# Design review: a nanobody against a DUF2147 domain-containing protein

The surface that this nanobody covers on its target, a DUF2147 domain-containing protein from Alphaproteobacteria, is a patch of strands rich in aromatic and aliphatic side chains, bordered by loops and a more polar helical stretch. All structures and effects on binding described here come from computational prediction, and none is measured in a laboratory.

Target sequence: MTRFLSWAAALGLAALTAAPALAASASPVGSWEVTTGEARYKITACGDNGELCAKLIWLRDDQRTEQNLAVLNKYVVRGAEQTTANEWQGNVLFDGKAYEGRMTLKSTNYMTLKGCSGILCQTYQLTRI

Starting nanobody, numbered sequentially along the chain: EVQLVESGGGLVQPGGSLRLSCTTSTSNIPPFAMGWYRQAPGKQRELVASISSDGRTEYADSMKGRFTISRDNARNTVFLEMNNLTTEDTAVYYCNAKKIPHSFQIVDYWGQGTQVTVSS

Predicted complex (target, then binder):
Amino acid sequence: MTRFLSWAAALGLAALTAAPALAASASPVGSWEVTTGEARYKITACGDNGELCAKLIWLRDDQRTEQNLAVLNKYVVRGAEQTTANEWQGNVLFDGKAYEGRMTLKSTNYMTLKGCSGILCQTYQLTRI
Amino acid sequence: EVQLVESGGGLVQPGGSLRLSCTTSTSNIPPFAMGWYRQAPGKQRELVASISSDGRTEYADSMKGRFTISRDNARNTVFLEMNNLTTEDTAVYYCNAKKIPHSFQIVDYWGQGTQVTVSS
């Protein structure tokens, strides 16, 4: 009667699923507030090829200037095309002038909205609401 | 809106120097660009120099090497150092600030101007 404990080393497949949780690229689609609280924007799909539009949907009282009110509930960026995984670029026309509009998604809940005239740019920082 | 207050103008001899300053009143969203324009009698207002919020500068060709624009973000102030002045630099100098408000259209703001006179 043989006493041999055969240690079959079961190669424990501790498959530690260290698959990093790759965050799927979030979309800019949704509603956003400027971090200063001045204004809110709604971003929607607005074309056949994944284009995005930004609409000014709300202004804080001290931002209700004649110029801002003229575009309240209207699109301020139209037809922004995706240029990278997290960036969209479109144009704005006003009185025959073209401005560059750029949306950049920094995280699921943080983005920038940038308007440029040549090298002169203004950036708004936005949080998702 | 933006209010602009210029200072530092005056009478100076040819070859002299002046420093102009312009302080903005806004505290919410700073202007994305500020600059200086000038207008001599009977002439159109022309760009002298501009500086963006990130510090990029632009100069009119005739001002390069003599004039320097800078900004102090802590004081909401832009400066124009003017050196080697000639009588052709005699003009009213206007501070300008540019914003792109939530309409995404450029809005220009202007100061009342400061006189610079270069004469013997």

At the start, the binder's CDR3 loop supplies most of the interface. Binder H102 sits among target E38, Y41 and Y124, and binder F104 lies against a hydrophobic group that includes target V76 and L113. From CDR1, binder F32 rests on target L120, C121 and Q122. Each mutant is compared with the parent sequence, meaning the best design up to that point.

## I100H

I100H in the binder's CDR3 produces far looser predicted binding than the parent sequence. The isoleucine lies against target C116 and Q122, and its backbone hydrogen-bonds to target Y124. The mutant cannot be placed reliably, so its contacts are unknown. A polar ring is plausibly a poor replacement for an aliphatic side chain here, and I100 stays.

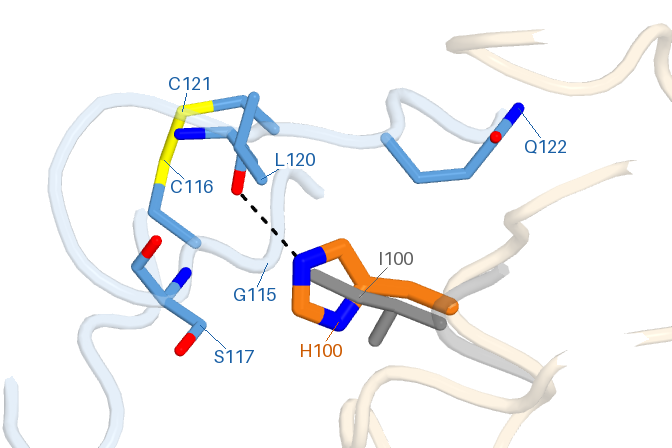
Binder I100H, with the old side chain in gray, the new one in orange, and target residues including C116, L120 and Q122 in blue. Each close-up shows one of several predicted models, with close polar atoms joined by dashes; the discussion ignores those that don't recur across predictions.

## F104Y

The computed verdict on F104Y in CDR3 is a loss. The phenylalanine is surrounded by target Y41, V76, V77, L113, G115 and Y124. The tyrosine mutant gives no dependable model of the complex, but its added hydroxyl may lack room or a hydrogen-bond partner in this largely nonpolar setting. F104 is retained.

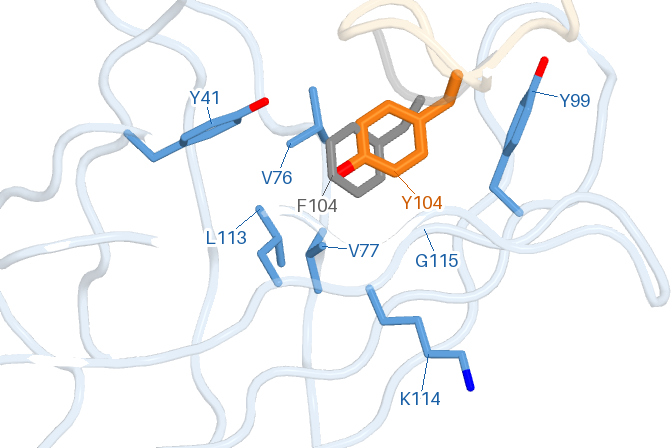
Binder F104Y with target Y41, V76, V77 and L113.

## H102P

In the H102P mutant, predicted recognition of the target is greatly improved over the parent sequence. The CDR3 histidine hydrogen-bonds to target E38 and Y41 and reaches as far as target L56, L59 and Q63. Proline touches a smaller area, target A39 and Y124, and the backbone hydrogen bond moves from target N68 to Y41.

The binder also shifts. Its S52 meets target I119, and its K98 and I100 meet target L120, while binder I29, F32 and I100 leave target Y124, L120 and C116, respectively. Proline restricts backbone rotation, so next to binder P101 it may hold the loop in a shape that suits this surface. H102P is carried forward.

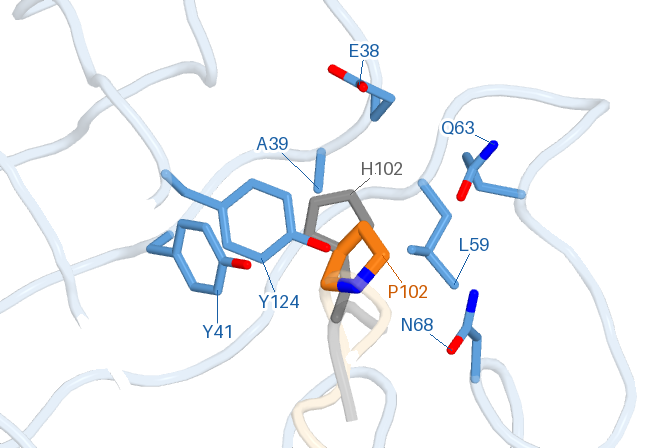
Binder H102P with target E38, A39, Y41, N68 and Y124.

## S103F

Compared with the new parent sequence, S103F in CDR3 produces much looser modelled binding. The serine sits against N68 in the target's helical stretch and hydrogen-bonds to it. No trustworthy placement emerges for the mutant. Phenylalanine removes the hydroxyl and probably adds more bulk than the site can hold, and the serine stays.

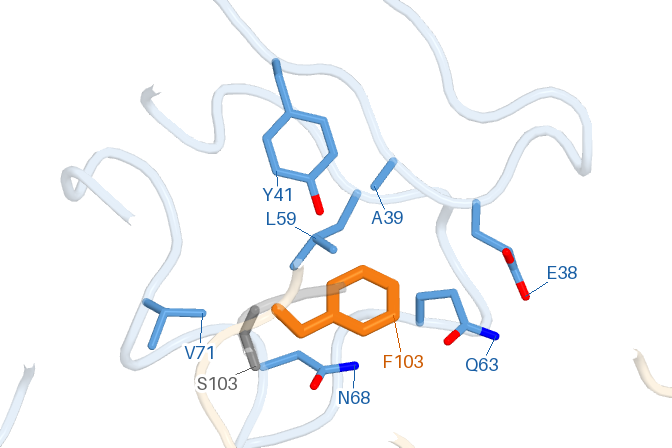
Binder S103F with target Y41, Q63, N68 and V71.

## P102D

For P102D, the predicted verdict is a large loss. Proline rests on target A39 and Y124, whereas the aspartate mutant has no reliable bound arrangement. Aspartate frees the backbone and would bring a negative charge near target E38, either of which could contribute. The parent sequence is unchanged.

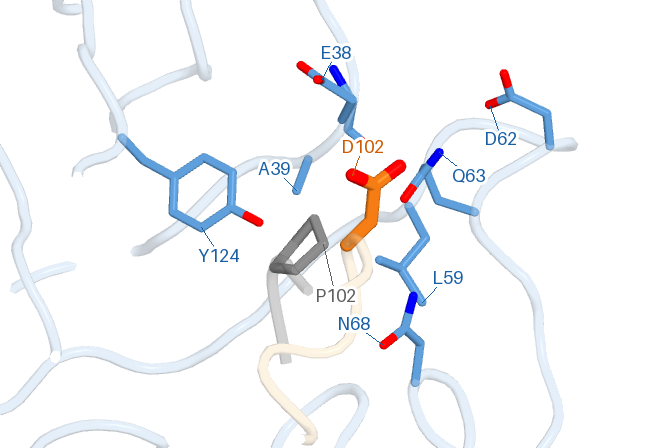
Binder P102D, laid onto the parent's pose, with target E38, A39, D62 and Y124.

## F32N

In the F32N mutant, recognition of the target is predicted to be far better than in the parent sequence. Although this CDR1 phenylalanine touches the target in the starting design, it has no lasting contact once H102P is present. Asparagine hydrogen-bonds to the backbone of target C121, so a short amide appears to put an idle position to use.

Binder I100 also gains a backbone hydrogen bond to target Q122 and binder P101 meets target N68, while binder A33 leaves target L120. The parent sequence becomes F32N/H102P.

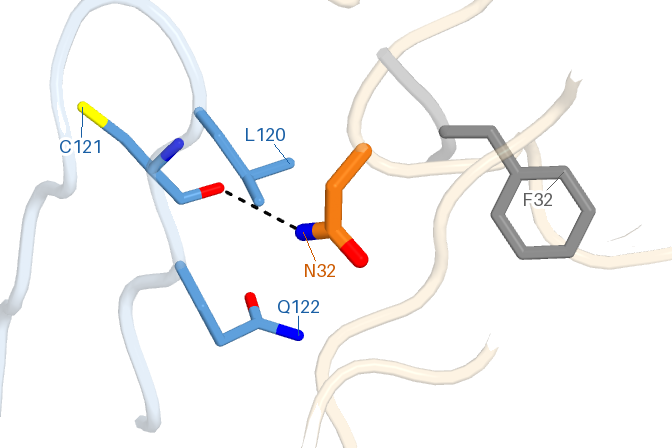
Binder F32N with target L120, C121 and Q122.

## P102F

P102F produces looser predicted binding than the parent sequence. Phenylalanine keeps the proline's contacts and adds target V34, E38 and Q63. Elsewhere in CDR3, however, P101 leaves target N68, F104 loses its backbone hydrogen bond with target D95, and I106 no longer rests against that aspartate. The wider local contact seems to come at the expense of the rest of the loop, and it is not adopted.

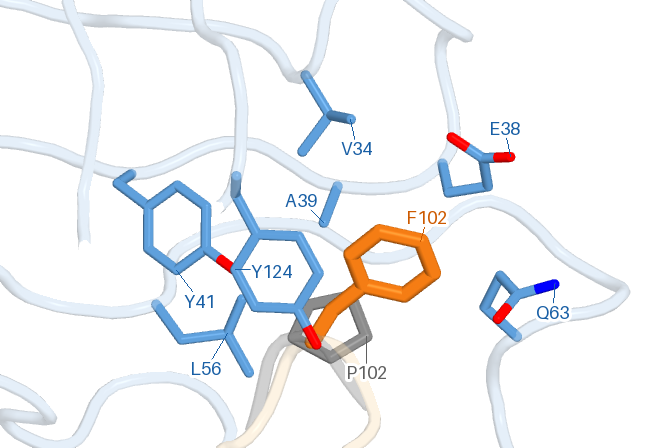
Binder P102F with target V34, E38, A39, Q63 and Y124.

## P102H

The computed verdict on P102H, which restores the starting residue with N32 now present, is a loss. Histidine hydrogen-bonds to target E38 and, through its backbone, to target Y41, N68 and Y124. Binder S103 trades its side-chain bond to target N68 for a backbone one, while binder I100 leaves target F94 and binder P101 leaves target N68. Proline is thus preferred in both backgrounds and stays, which suggests that loop shape matters more than added hydrogen bonds.

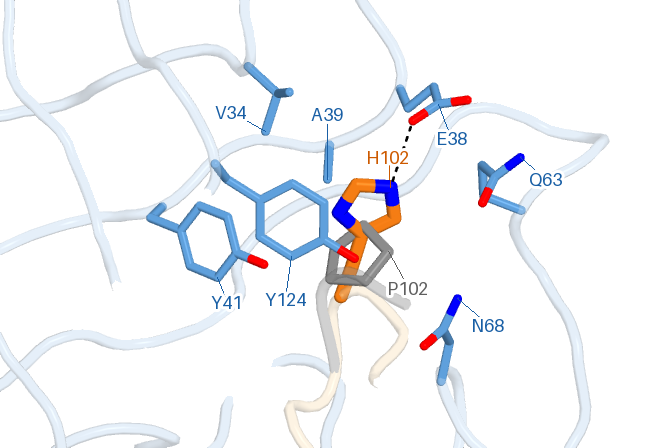
Binder P102H with target E38, Y41, N68 and Y124.

## R56N

In the R56N mutant, predicted recognition is about equal to that of the parent sequence. The CDR2 arginine lies against target loop residue I119 and hydrogen-bonds to its backbone. Asparagine keeps the contact without the bond, implying that this bond contributes little. R56 is kept.

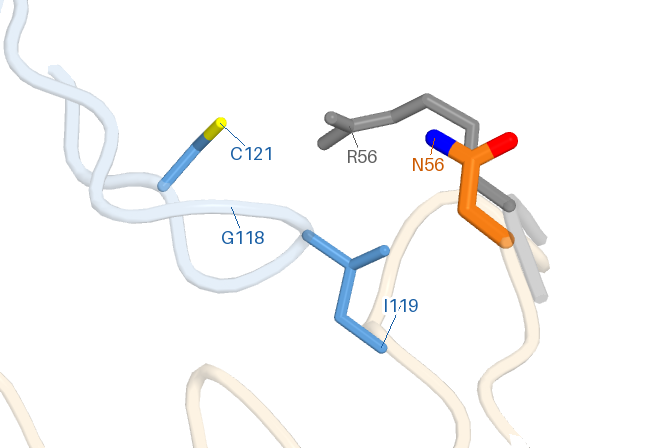
Binder R56N with target G118, I119 and C121.

## S103N

S103N is expected to bind more loosely than the parent sequence. Asparagine preserves the hydrogen bond to target N68 and also reaches target V71, and binder N32 gains a bond to target Q122. In exchange, binder I100 loses its backbone bond to target Q122, and binder P101 and I106 lose packing against target N68 and D95, respectively. Even modest extra bulk may displace the loop, and S103 remains.

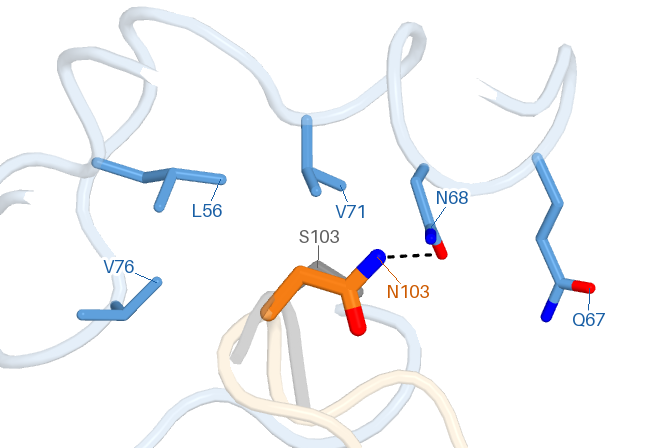
Binder S103N with target Q67, N68 and V71.

## P102M

For P102M, the modelled verdict is a loss. Methionine retains the proline's contacts and extends to target E38 and L59. Despite some new contacts elsewhere, binder F104 and I106 both lose their backbone hydrogen bonds to target D95, and binder P101 leaves target N68. A flexible hydrophobic chain apparently cannot stand in for the constraint of proline, which is retained.

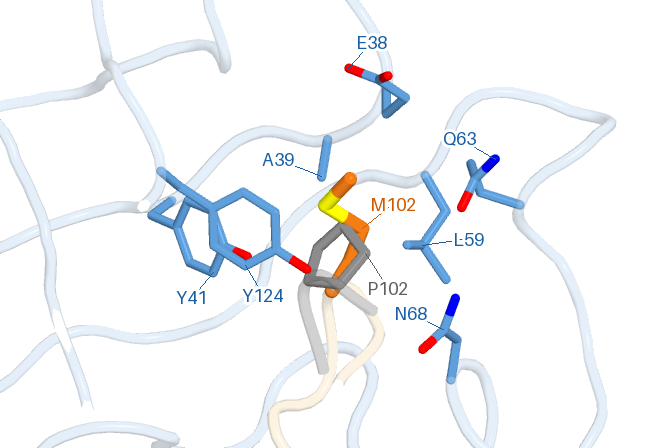
Binder P102M with target E38, A39, L59 and Y124.

## I51V

In the I51V mutant, computed recognition roughly matches the parent sequence. Either side chain at this CDR2 position only grazes target I119, so removing a carbon probably changes little at the interface. The substitution is not carried forward.

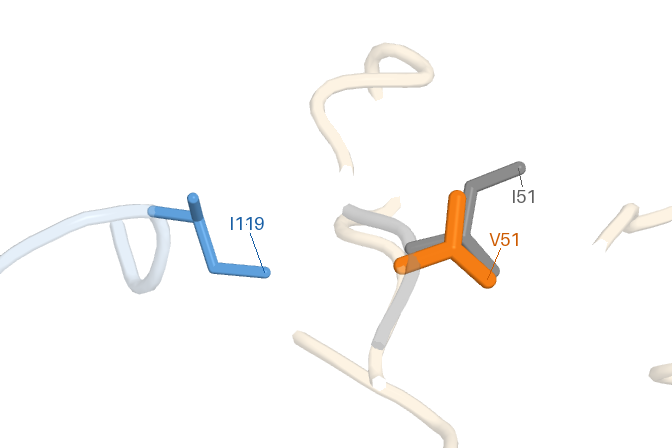
Binder I51V with target I119.

## I100Y

I100Y produces far looser predicted binding than the parent sequence. Isoleucine fits against target F94, L120, C121 and Q122, with backbone hydrogen bonds to target Q122 and Y124. Tyrosine exchanges target F94 for G115 and C116 and loses the bond to Q122.

Binder F104 also leaves target F94, and the backbone bonds from binder F104 and I106 to target D95 disappear. Together with I100H, this suggests that an aromatic ring fits this position poorly. The parent sequence stands.

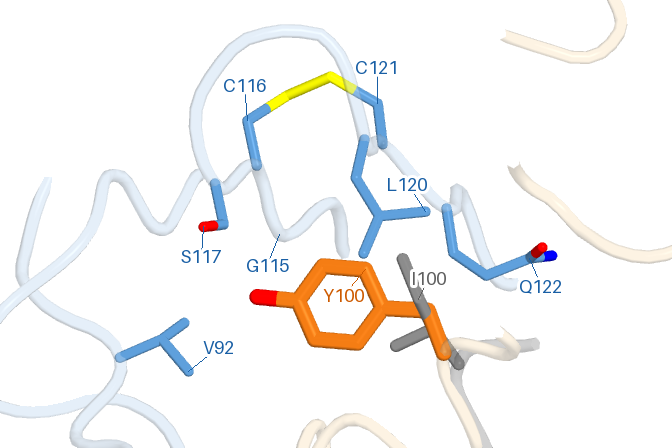
Binder I100Y with target G115, C116, L120 and Q122.

## E58R

The predicted verdict on E58R in CDR2 is neutral. Glutamate and arginine both lie against target I119. Tolerance of a charge reversal suggests that this contact depends little on charge, and E58 stays.

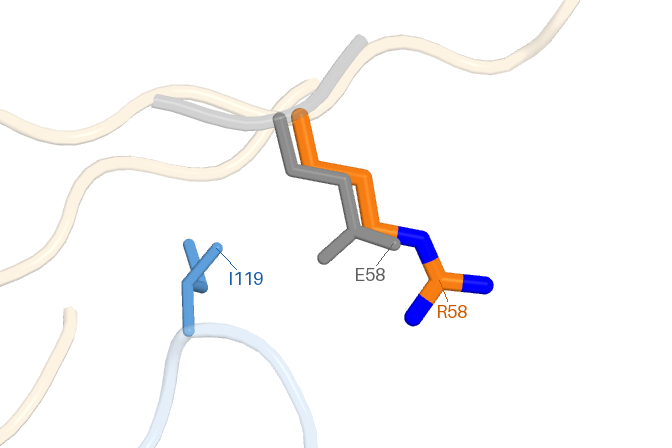
Binder E58R with target I119.

## K98L

In the K98L mutant, modelled recognition is much poorer than in the parent sequence. The CDR3 lysine rests on target L120. Leucine keeps that contact and adds target S117, but the binder moves. New contacts form, including binder L47 with target I119, while binder N32 loses its hydrogen bond to target C121 and binder R56 leaves target I119 altogether. The repositioning may cost more than the new hydrophobic contacts return, and K98 is kept.

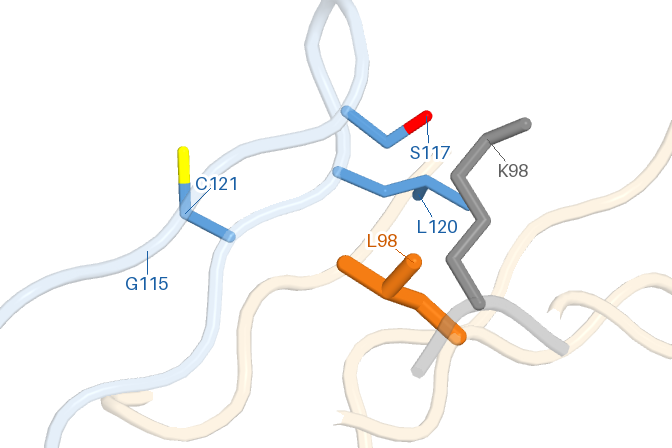
Binder K98L, with the old binder laid onto the new pose, beside target G115, S117, L120 and C121.

## S50D

S50D in CDR2 produces predicted binding about equivalent to that of the parent sequence. Serine only brushes target I119, whereas aspartate sits against it, and binder Q105 gains a backbone hydrogen bond to target Q67. The contacts do not explain why these additions bring no benefit. S50 remains.

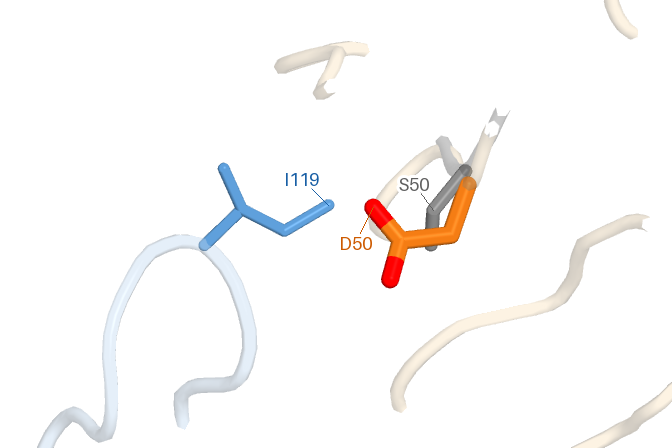
Binder S50D with target I119.

## I100V

For I100V, the computed verdict is a gain. Valine keeps the contacts with target F94, L120 and Q122 and the backbone hydrogen bonds to target Q122 and Y124, giving up only target C121. Binder Q105 gains a backbone bond to target Q67, although the same bond accompanies the neutral S50D and is unlikely to be the whole explanation. The smaller branched side chain may let the loop settle more comfortably. I100V is carried forward.

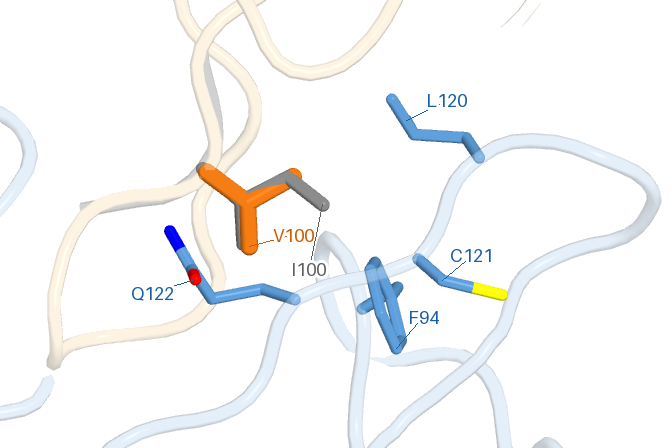
Binder I100V with target F94, L120, C121 and Q122.

## F32N/I100V/H102P

The best design overall is F32N/I100V/H102P. It is predicted to bind far better than the starting nanobody, and its interface is modelled with confidence.

Final sequence: EVQLVESGGGLVQPGGSLRLSCTTSTSNIPPNAMGWYRQAPGKQRELVASISSDGRTEYADSMKGRFTISRDNARNTVFLEMNNLTTEDTAVYYCNAKKVPPSFQIVDYWGQGTQVTVSS

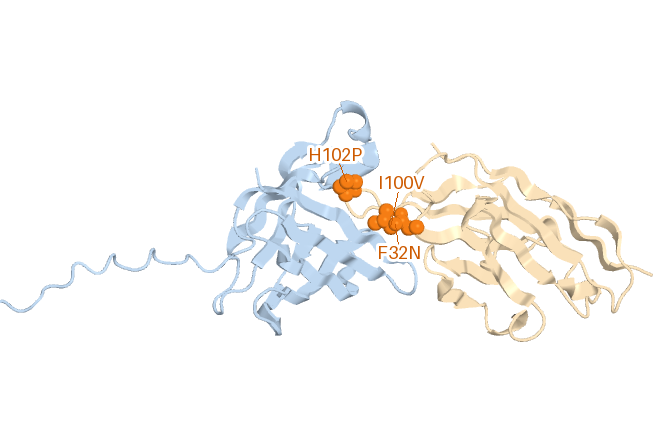
The whole final complex, with the target in pale blue, the binder in pale orange and the side chains of F32N/I100V/H102P as orange spheres.

The predictions favor a binder whose CDR3 carries the interface from position 100 to 106, with backbone hydrogen bonds to target Y41, Q67, D95, Q122 and Y124. Among the residues tried, binder position 100 does best with a small, branched aliphatic side chain against target F94 and L120. Position 102 favors proline against target A39 and Y124, and position 103 a small serine bonded to target N68. At position 104, phenylalanine lies among target V76, V92, F94 and L113, though its advantage over tyrosine is tested only in the starting design.

Outside that stretch, the predictions favor asparagine at binder position 32, bonded to the backbone of target C121, and lysine over leucine at position 98. Binder positions 50, 51, 56 and 58, around target I119, each tolerate the substitution tried without a clear benefit.

The changes to avoid in the binder are aromatic rings at 100, replacement of proline at 102, added bulk at 103 and a hydroxyl at 104. Several mutants touch more of the target locally yet are predicted to bind less well, so this surface appears to reward side chains that leave the whole CDR3 loop seated with its backbone hydrogen bonds intact.